User: A lone tryptophan sits among tyrosines and aliphatic side chains at the binding site of this phage tail protein. How does my minibinder meet that surface?

Target: MTYGARVWDENGNLGMDTNSFTYQVLWQGVIDFSGTTPSYTLNIPGFNPANCVFMIIPTRAQDVQSSETDGSGNTKSYPYVTTAVGQVVVRPKNPSASASTIQSRVVAKGYAIRYGV

Starting binder: GDEYVIRIKDKNGNVLLIVEIDAPDGPTVEAEQDGDNIVFRFRDKDGGVFMVRFSMDAPPGYPIQPIVAEDEDEEAEVDPDAYYVVQLAKKHN

Modelled complex:
Amino acid sequence: MTYGARVWDENGNLGMDTNSFTYQVLWQGVIDFSGTTPSYTLNIPGFNPANCVFMIIPTRAQDVQSSETDGSGNTKSYPYVTTAVGQVVVRPKNPSASASTIQSRVVAKGYAIRYGV
Amino acid sequence: GDEYVIRIKDKNGNVLLIVEIDAPDGPTVEAEQDGDNIVFRFRDKDGGVFMVRFSMDAPPGYPIQPIVAEDEDEEAEVDPDAYYVVQLAKKHN
């Protein structure tokens, strides 16, 4: 089985079109919680929550959790994002979630995108 | 696998971003909100779950509306107060 994600502009072009400023990728990279990384703090010049989005997009089988709960019935989570001017923080779970909620262990692709340019 | 498209639209209906998702055959897809994150949850027939997640910000009192539409040609009912609309639809060949 094959799955994944691709990012297109409004004209159907992959990536940024230098003749049309429809959006700009400010950062992209792997968000890997399968090991011991406790969080990602991304300092991204030009990022502003008012006109930017941070996306976590599955690209491969490692982005799939095999079940929704652990062996004791505790809910598994997925990476959670908070944003501020110039900074994005990605955590293995929503810090406001129940203490019993299991931190995600997925590997995913992240993108910081400025739109409306 | 089945292909999906996600469109982020502003309050005037302008498409700001298109994301194409390639998923296993026959998933169910649900939209949800997890704090400040918009989430599309894909559940396959074997119980596997993956999510496409967006962190977006809108002025207080202006919601962000996630939509799951049957296909990309469907005109979904849009909340007139929504600052952004994030619409997922199954892609037709």

Reply: Mainly by pairing strands. The binder's second strand makes backbone hydrogen bonds with target G4, R6 and that tryptophan, W8, while its fifth strand pairs with target F54 and I56. All structures and binding changes here come from computation, with none measured.

User: How is binding affected by E20->Q?

Reply: Negatively, the predictions say. Binder E20, on the second strand, forms a salt bridge with target R6 and lies against target W8, hydrogen bonding to it. Glutamine keeps only the backbone bond to R6. The lost charge pairing and W8 contacts probably explain the drop, and the starting design stays the baseline.

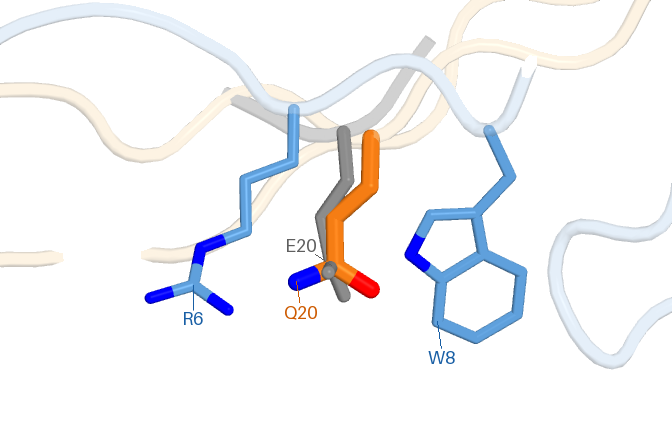
E20->Q beside target R6 and W8, with the old side chain gray, the new one orange and target residues blue. Only one of the repeated predictions is pictured each time, with dashes for its possible hydrogen bonds; a bond that most other predictions lack is treated as absent in the text.

User: Would you class F50->I as affinity-enhancing, affinity-reducing or neutral?

Reply: Affinity-reducing, as modelled. The binder's F50 ring, on the fifth strand, rests against target P58 and V64. With isoleucine, the binder has no reliable placement, perhaps because a shorter, branched side chain cannot cover the same nonpolar patch.

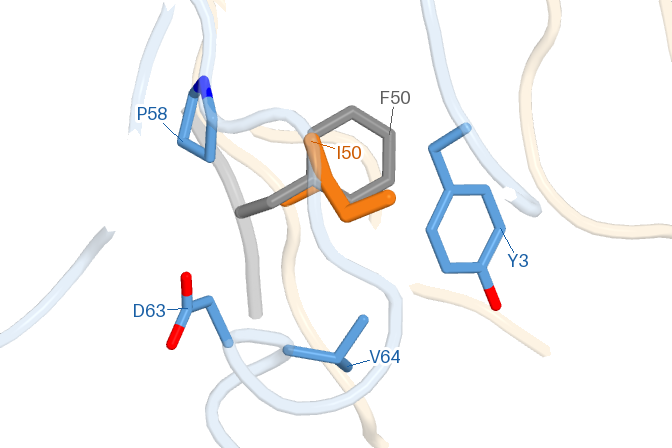
F50->I with target Y3, P58, D63 and V64.

User: Does D34->V improve the fit at the interface?

Reply: No, predicted binding worsens. On the third strand, binder D34 leans on target Y80 and hydrogen bonds to target N94. Valine's side chain cannot make that bond, which may be the cost, although this candidate's bound arrangement is uncertain.

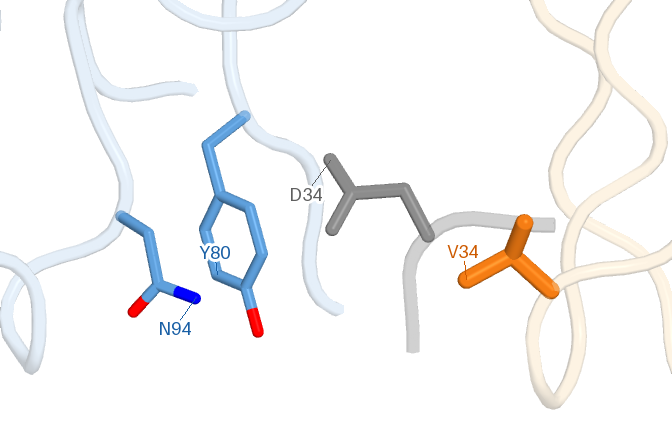
D34->V near target Y80 and N94.

User: What happens if we go with P24->V + G48->A?

Reply: Binding is expected to get much weaker. Both are binder loop positions: P24 touches target M1 and Y3, and G48 grazes target V64, Q65 and S66. The candidate cannot be placed with confidence. Proline and glycine both shape loops in distinctive ways, but neither substitution can be blamed separately.

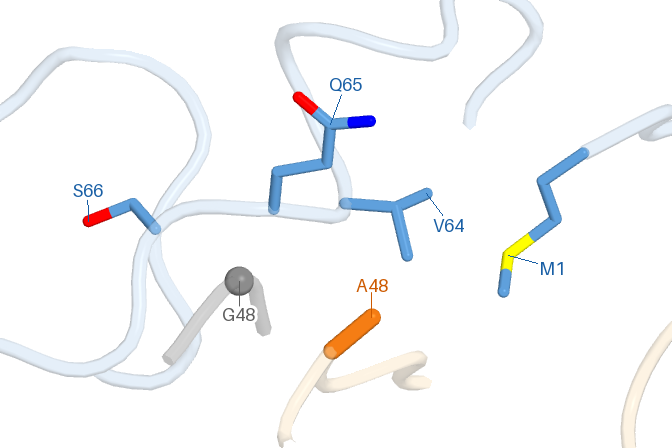
G48->A with target M1, V64, Q65 and S66.

User: How does I21->F affect binding?

Reply: Hardly at all in the predictions, so the baseline stands. Binder I21, on the second strand, contacts target A5, and phenylalanine reaches target I57 as well. Binder F50 and V52 gain packing too, but binder P24 loses target M1 and binder R53 stops resting on target P79. The gains and losses may cancel.

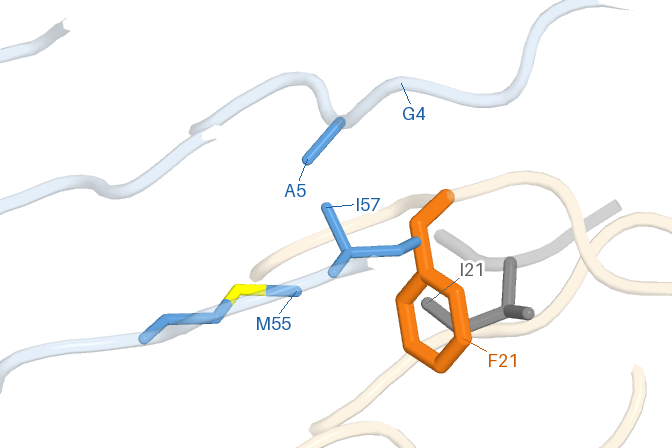
I21->F among target G4, A5, M55 and I57.

User: Is D22->N enhancing, reducing or neutral for affinity?

Reply: Strongly enhancing, by prediction, and it becomes the baseline. This second-strand position keeps its backbone pairing with target G4 and adds a hydrogen bond to the backbone of target T2. Asparagine's amide can donate a hydrogen bond where aspartate cannot, which plausibly helps. Elsewhere, binder I21 and F50 reach target I57, and the backbone of binder V49 bonds to target Y78, though binder P24 leaves target M1.

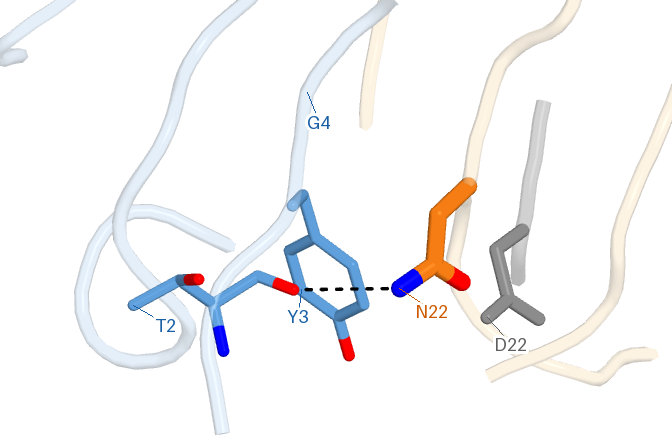
D22->N alongside target T2, Y3 and G4.

User: Does P24->Y + Y84->T make the surfaces more complementary?

Reply: No, computed binding worsens sharply, and no dependable complex emerges. In the baseline, the binder's loop residue P24 touches target Y3. Binder Y84, on the seventh strand, lies against target Y115 and hydrogen bonds to it and to the backbone of target A50. Threonine is probably too short to do that, but the tyrosine added at position 24 could also be responsible.

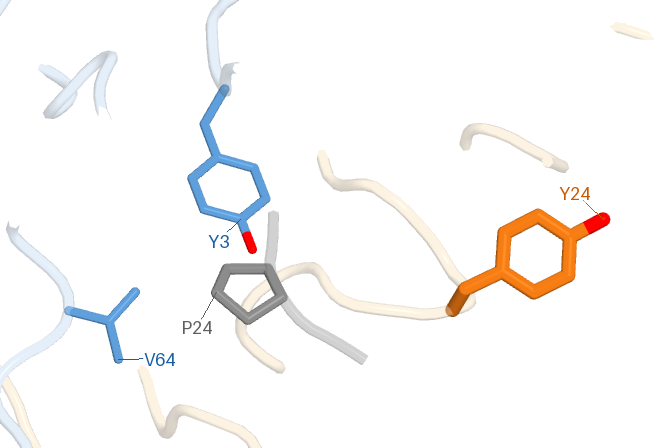
P24->Y, overlaid on the earlier design's pose, with target Y3 and V64.

User: What happens to binding with R53->Q?

Reply: It is predicted to weaken. Either residue at this fifth-strand position pairs with and packs against target I56, and bonds to the backbone of target P79, so the local contacts do not explain it. Changes farther away may matter: binder V39 gains target Y78, but binder I21, N22 and V49 lose their links to target I57, T2 and Y78, respectively.

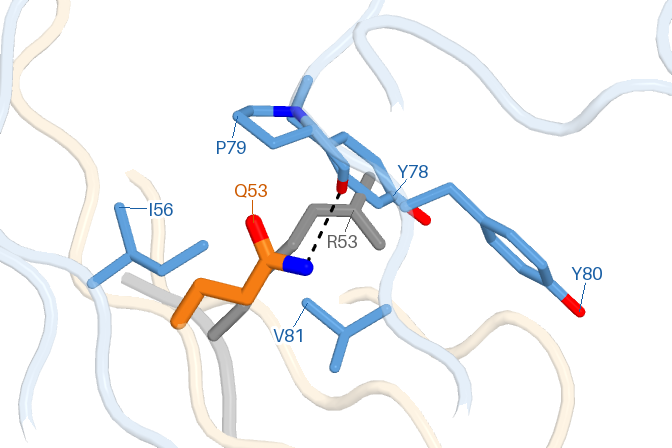
R53->Q with target I56, Y78, P79, Y80 and V81.

User: How does binding respond to G35->I + V52->W?

Reply: Very negatively, as modelled. Binder G35 is in a loop that skims target Y80, and binder V52, on the fifth strand, sits against target I57. The candidate has no trustworthy pose. Tryptophan might crowd the paired strands, or isoleucine might strain the loop, and the two effects cannot be separated.

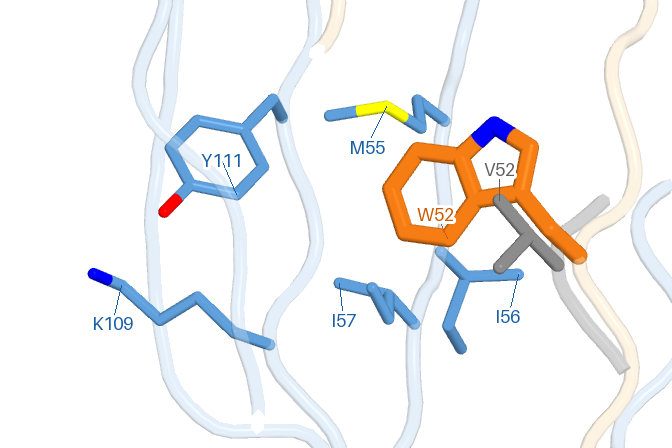
V52->W, overlaid on the earlier design's pose, with target M55, I56, I57, K109 and Y111.

User: How would you classify G48->D + R53->Q for affinity?

Reply: Enhancing, according to the predictions, and both substitutions join the baseline. Where glycine only brushed the target, binder D48 packs against target V64 and Q65, while Q53 keeps the arginine's contacts. Binder V39, F50 and M51 gain target Y78, G4 and P58, respectively, though other contacts go, including binder N22's bond to target T2. Since R53->Q alone is unfavorable on the same baseline, the aspartate likely supplies the gain.

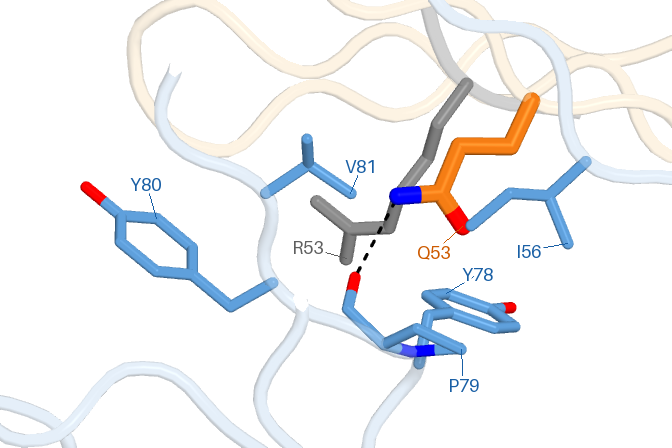
R53->Q in the paired candidate, with target I56 and Y78 through V81.

User: Does N37->F + V49->M improve complementarity?

Reply: No, expected binding is far worse. Binder N37, on the fourth strand, touches target V81 and hydrogen bonds to its backbone, while V49, on the fifth, only just reaches target Y3 and V64. A phenyl ring cannot replace the amide's hydrogen bond, but with two substitutions and no settled pose, the cause stays open.

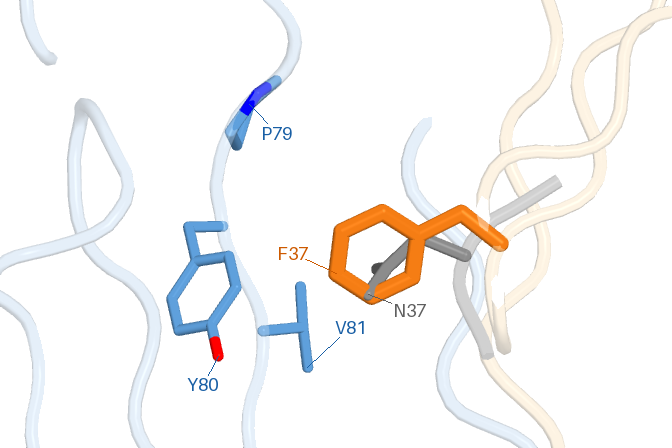
N37->F beside target P79, Y80 and V81.

User: What if we go with M56->L?

Reply: Predicted binding is roughly unchanged, and the baseline keeps methionine. Both side chains reach from a binder loop to target V53, suggesting that either hydrophobic shape serves. New contacts from binder N37 to target Y80 and from binder D48 to the backbone of target S66 bring no clear benefit.

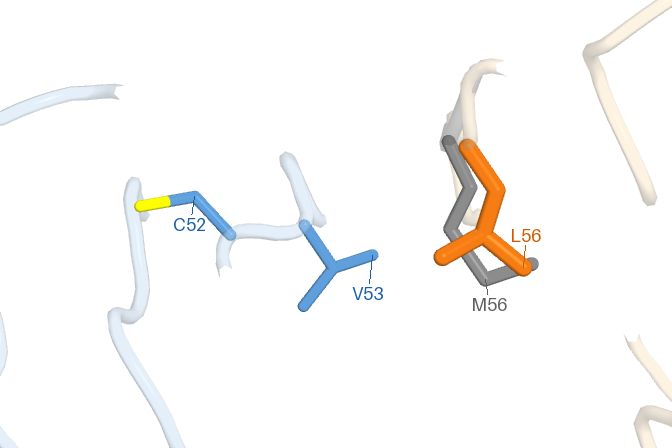
M56->L next to target C52 and V53.

User: How is binding affected by G1->M?

Reply: Very negatively, in the computed result. The binder's first residue lightly touches the target's own M1 as glycine, and makes no lasting contact as methionine. Elsewhere, binder E20 loses its salt bridge to target R6 and binder L17 and F50 lose some packing, while binder R41 gains a salt bridge to target E68. The contacts do not make clear why the effect is so large.

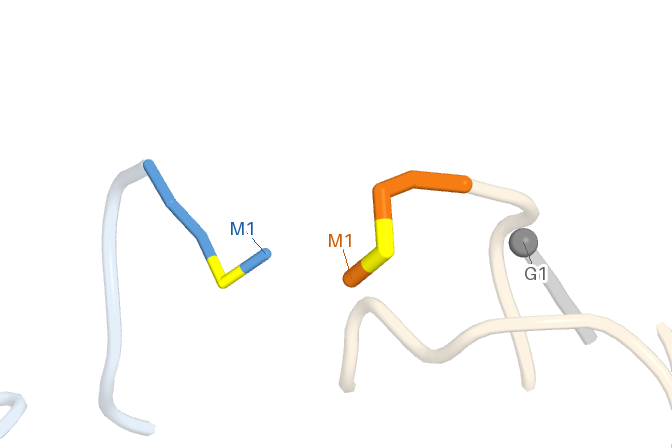
Binder G1->M near target M1.

User: Is R43->M affinity-enhancing, affinity-reducing or neutral?

Reply: It is predicted to be strongly reducing, with no well-defined bound arrangement. Binder R43, on the fourth strand, has no stable target contact in the baseline, so direct contacts do not explain this. It does pair with target E68 in the starting design, which hints that its positive charge may still matter.

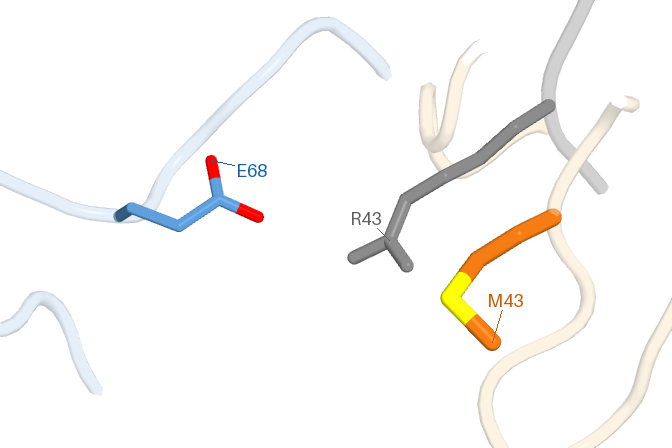
R43->M, overlaid on the earlier design's pose, with target E68.

User: Does D48->N give a better fit to the target?

Reply: No, modelled binding falls steeply. The binder's loop aspartate rests against target V64 and Q65, whereas asparagine holds no consistent contact. The two are nearly the same size, so the carboxylate's charge or hydrogen bonding pattern probably matters more than its bulk.

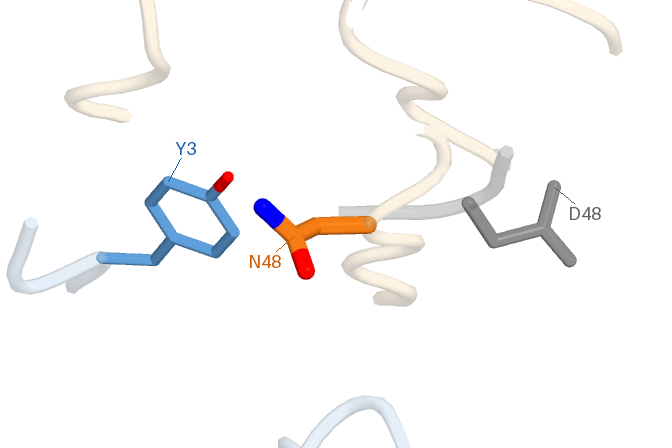
D48->N, with the old binder overlaid on the new pose, near target Y3.

User: What happens to binding with D57->Q?

Reply: It improves in the predictions, and this candidate becomes the baseline. The binder loop residue still touches target P49 and now hydrogen bonds to both the side chain and backbone of target T83. Glutamine's extra reach and donor group probably allow this. Binder D48 and Y84 also gain bonds to target Y78 and A50, respectively, while binder V15 and F50 lose some packing.

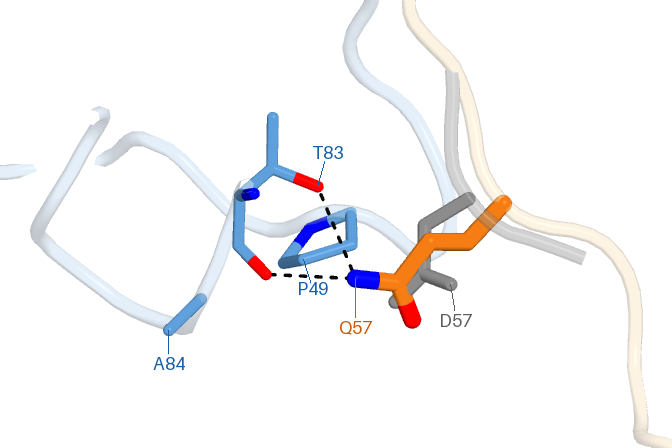
D57->Q with target P49, T83 and A84.

User: Which design comes out best overall?

Reply: The one carrying D22->N + G48->D + R53->Q + D57->Q. It is predicted to bind far better than the start, with a confidently modelled interface.

Its sequence: GDEYVIRIKDKNGNVLLIVEINAPDGPTVEAEQDGDNIVFRFRDKDGDVFMVQFSMQAPPGYPIQPIVAEDEDEEAEVDPDAYYVVQLAKKHN

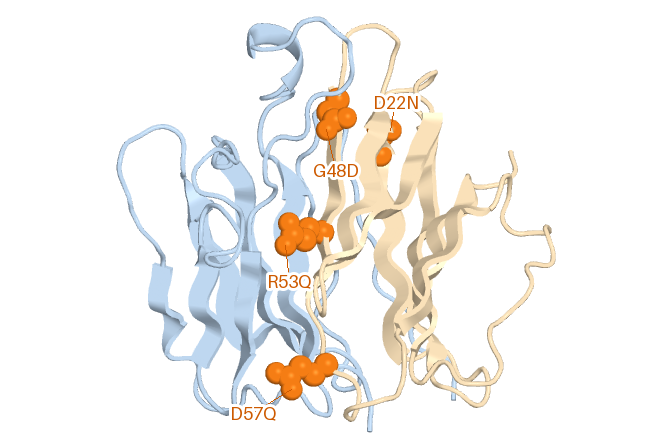
The whole final complex, with the target pale blue, the binder pale orange and side chains that differ from the start as orange spheres.

User: So what does this target want from a binder?

Reply: The predictions favor a strand paired with target F54 and I56, with hydrophobic side chains at binder positions 50, 51, 52, 54 and 56 covering target V53, M55, I57, P58 and Y78. Phenylalanine is preferred to isoleucine at 50, while 56 accepts methionine or leucine. Binder L16, L17, V19 and Y84 extend the packing to target L14, Y23, I113 and Y115.

Around that core, they favor specific polar groups on the binder: aspartate at 34 for target N94, aspartate at 48 near target Y78, and glutamine at 57 for target T83. Glutamate at 20 and asparagine at 22 are also preferred, although neither shows a steady contact in the final model. Glutamine at 53 comes out ahead only alongside D48. The choice between acid and amide therefore has to be made position by position.

The predictions argue against neutralizing binder E20, D34, R43 or D48, and against methionine at position 1. Replacing binder P24, G35, N37, V49, V52 or Y84 also calls for caution, though that evidence comes only from paired substitutions.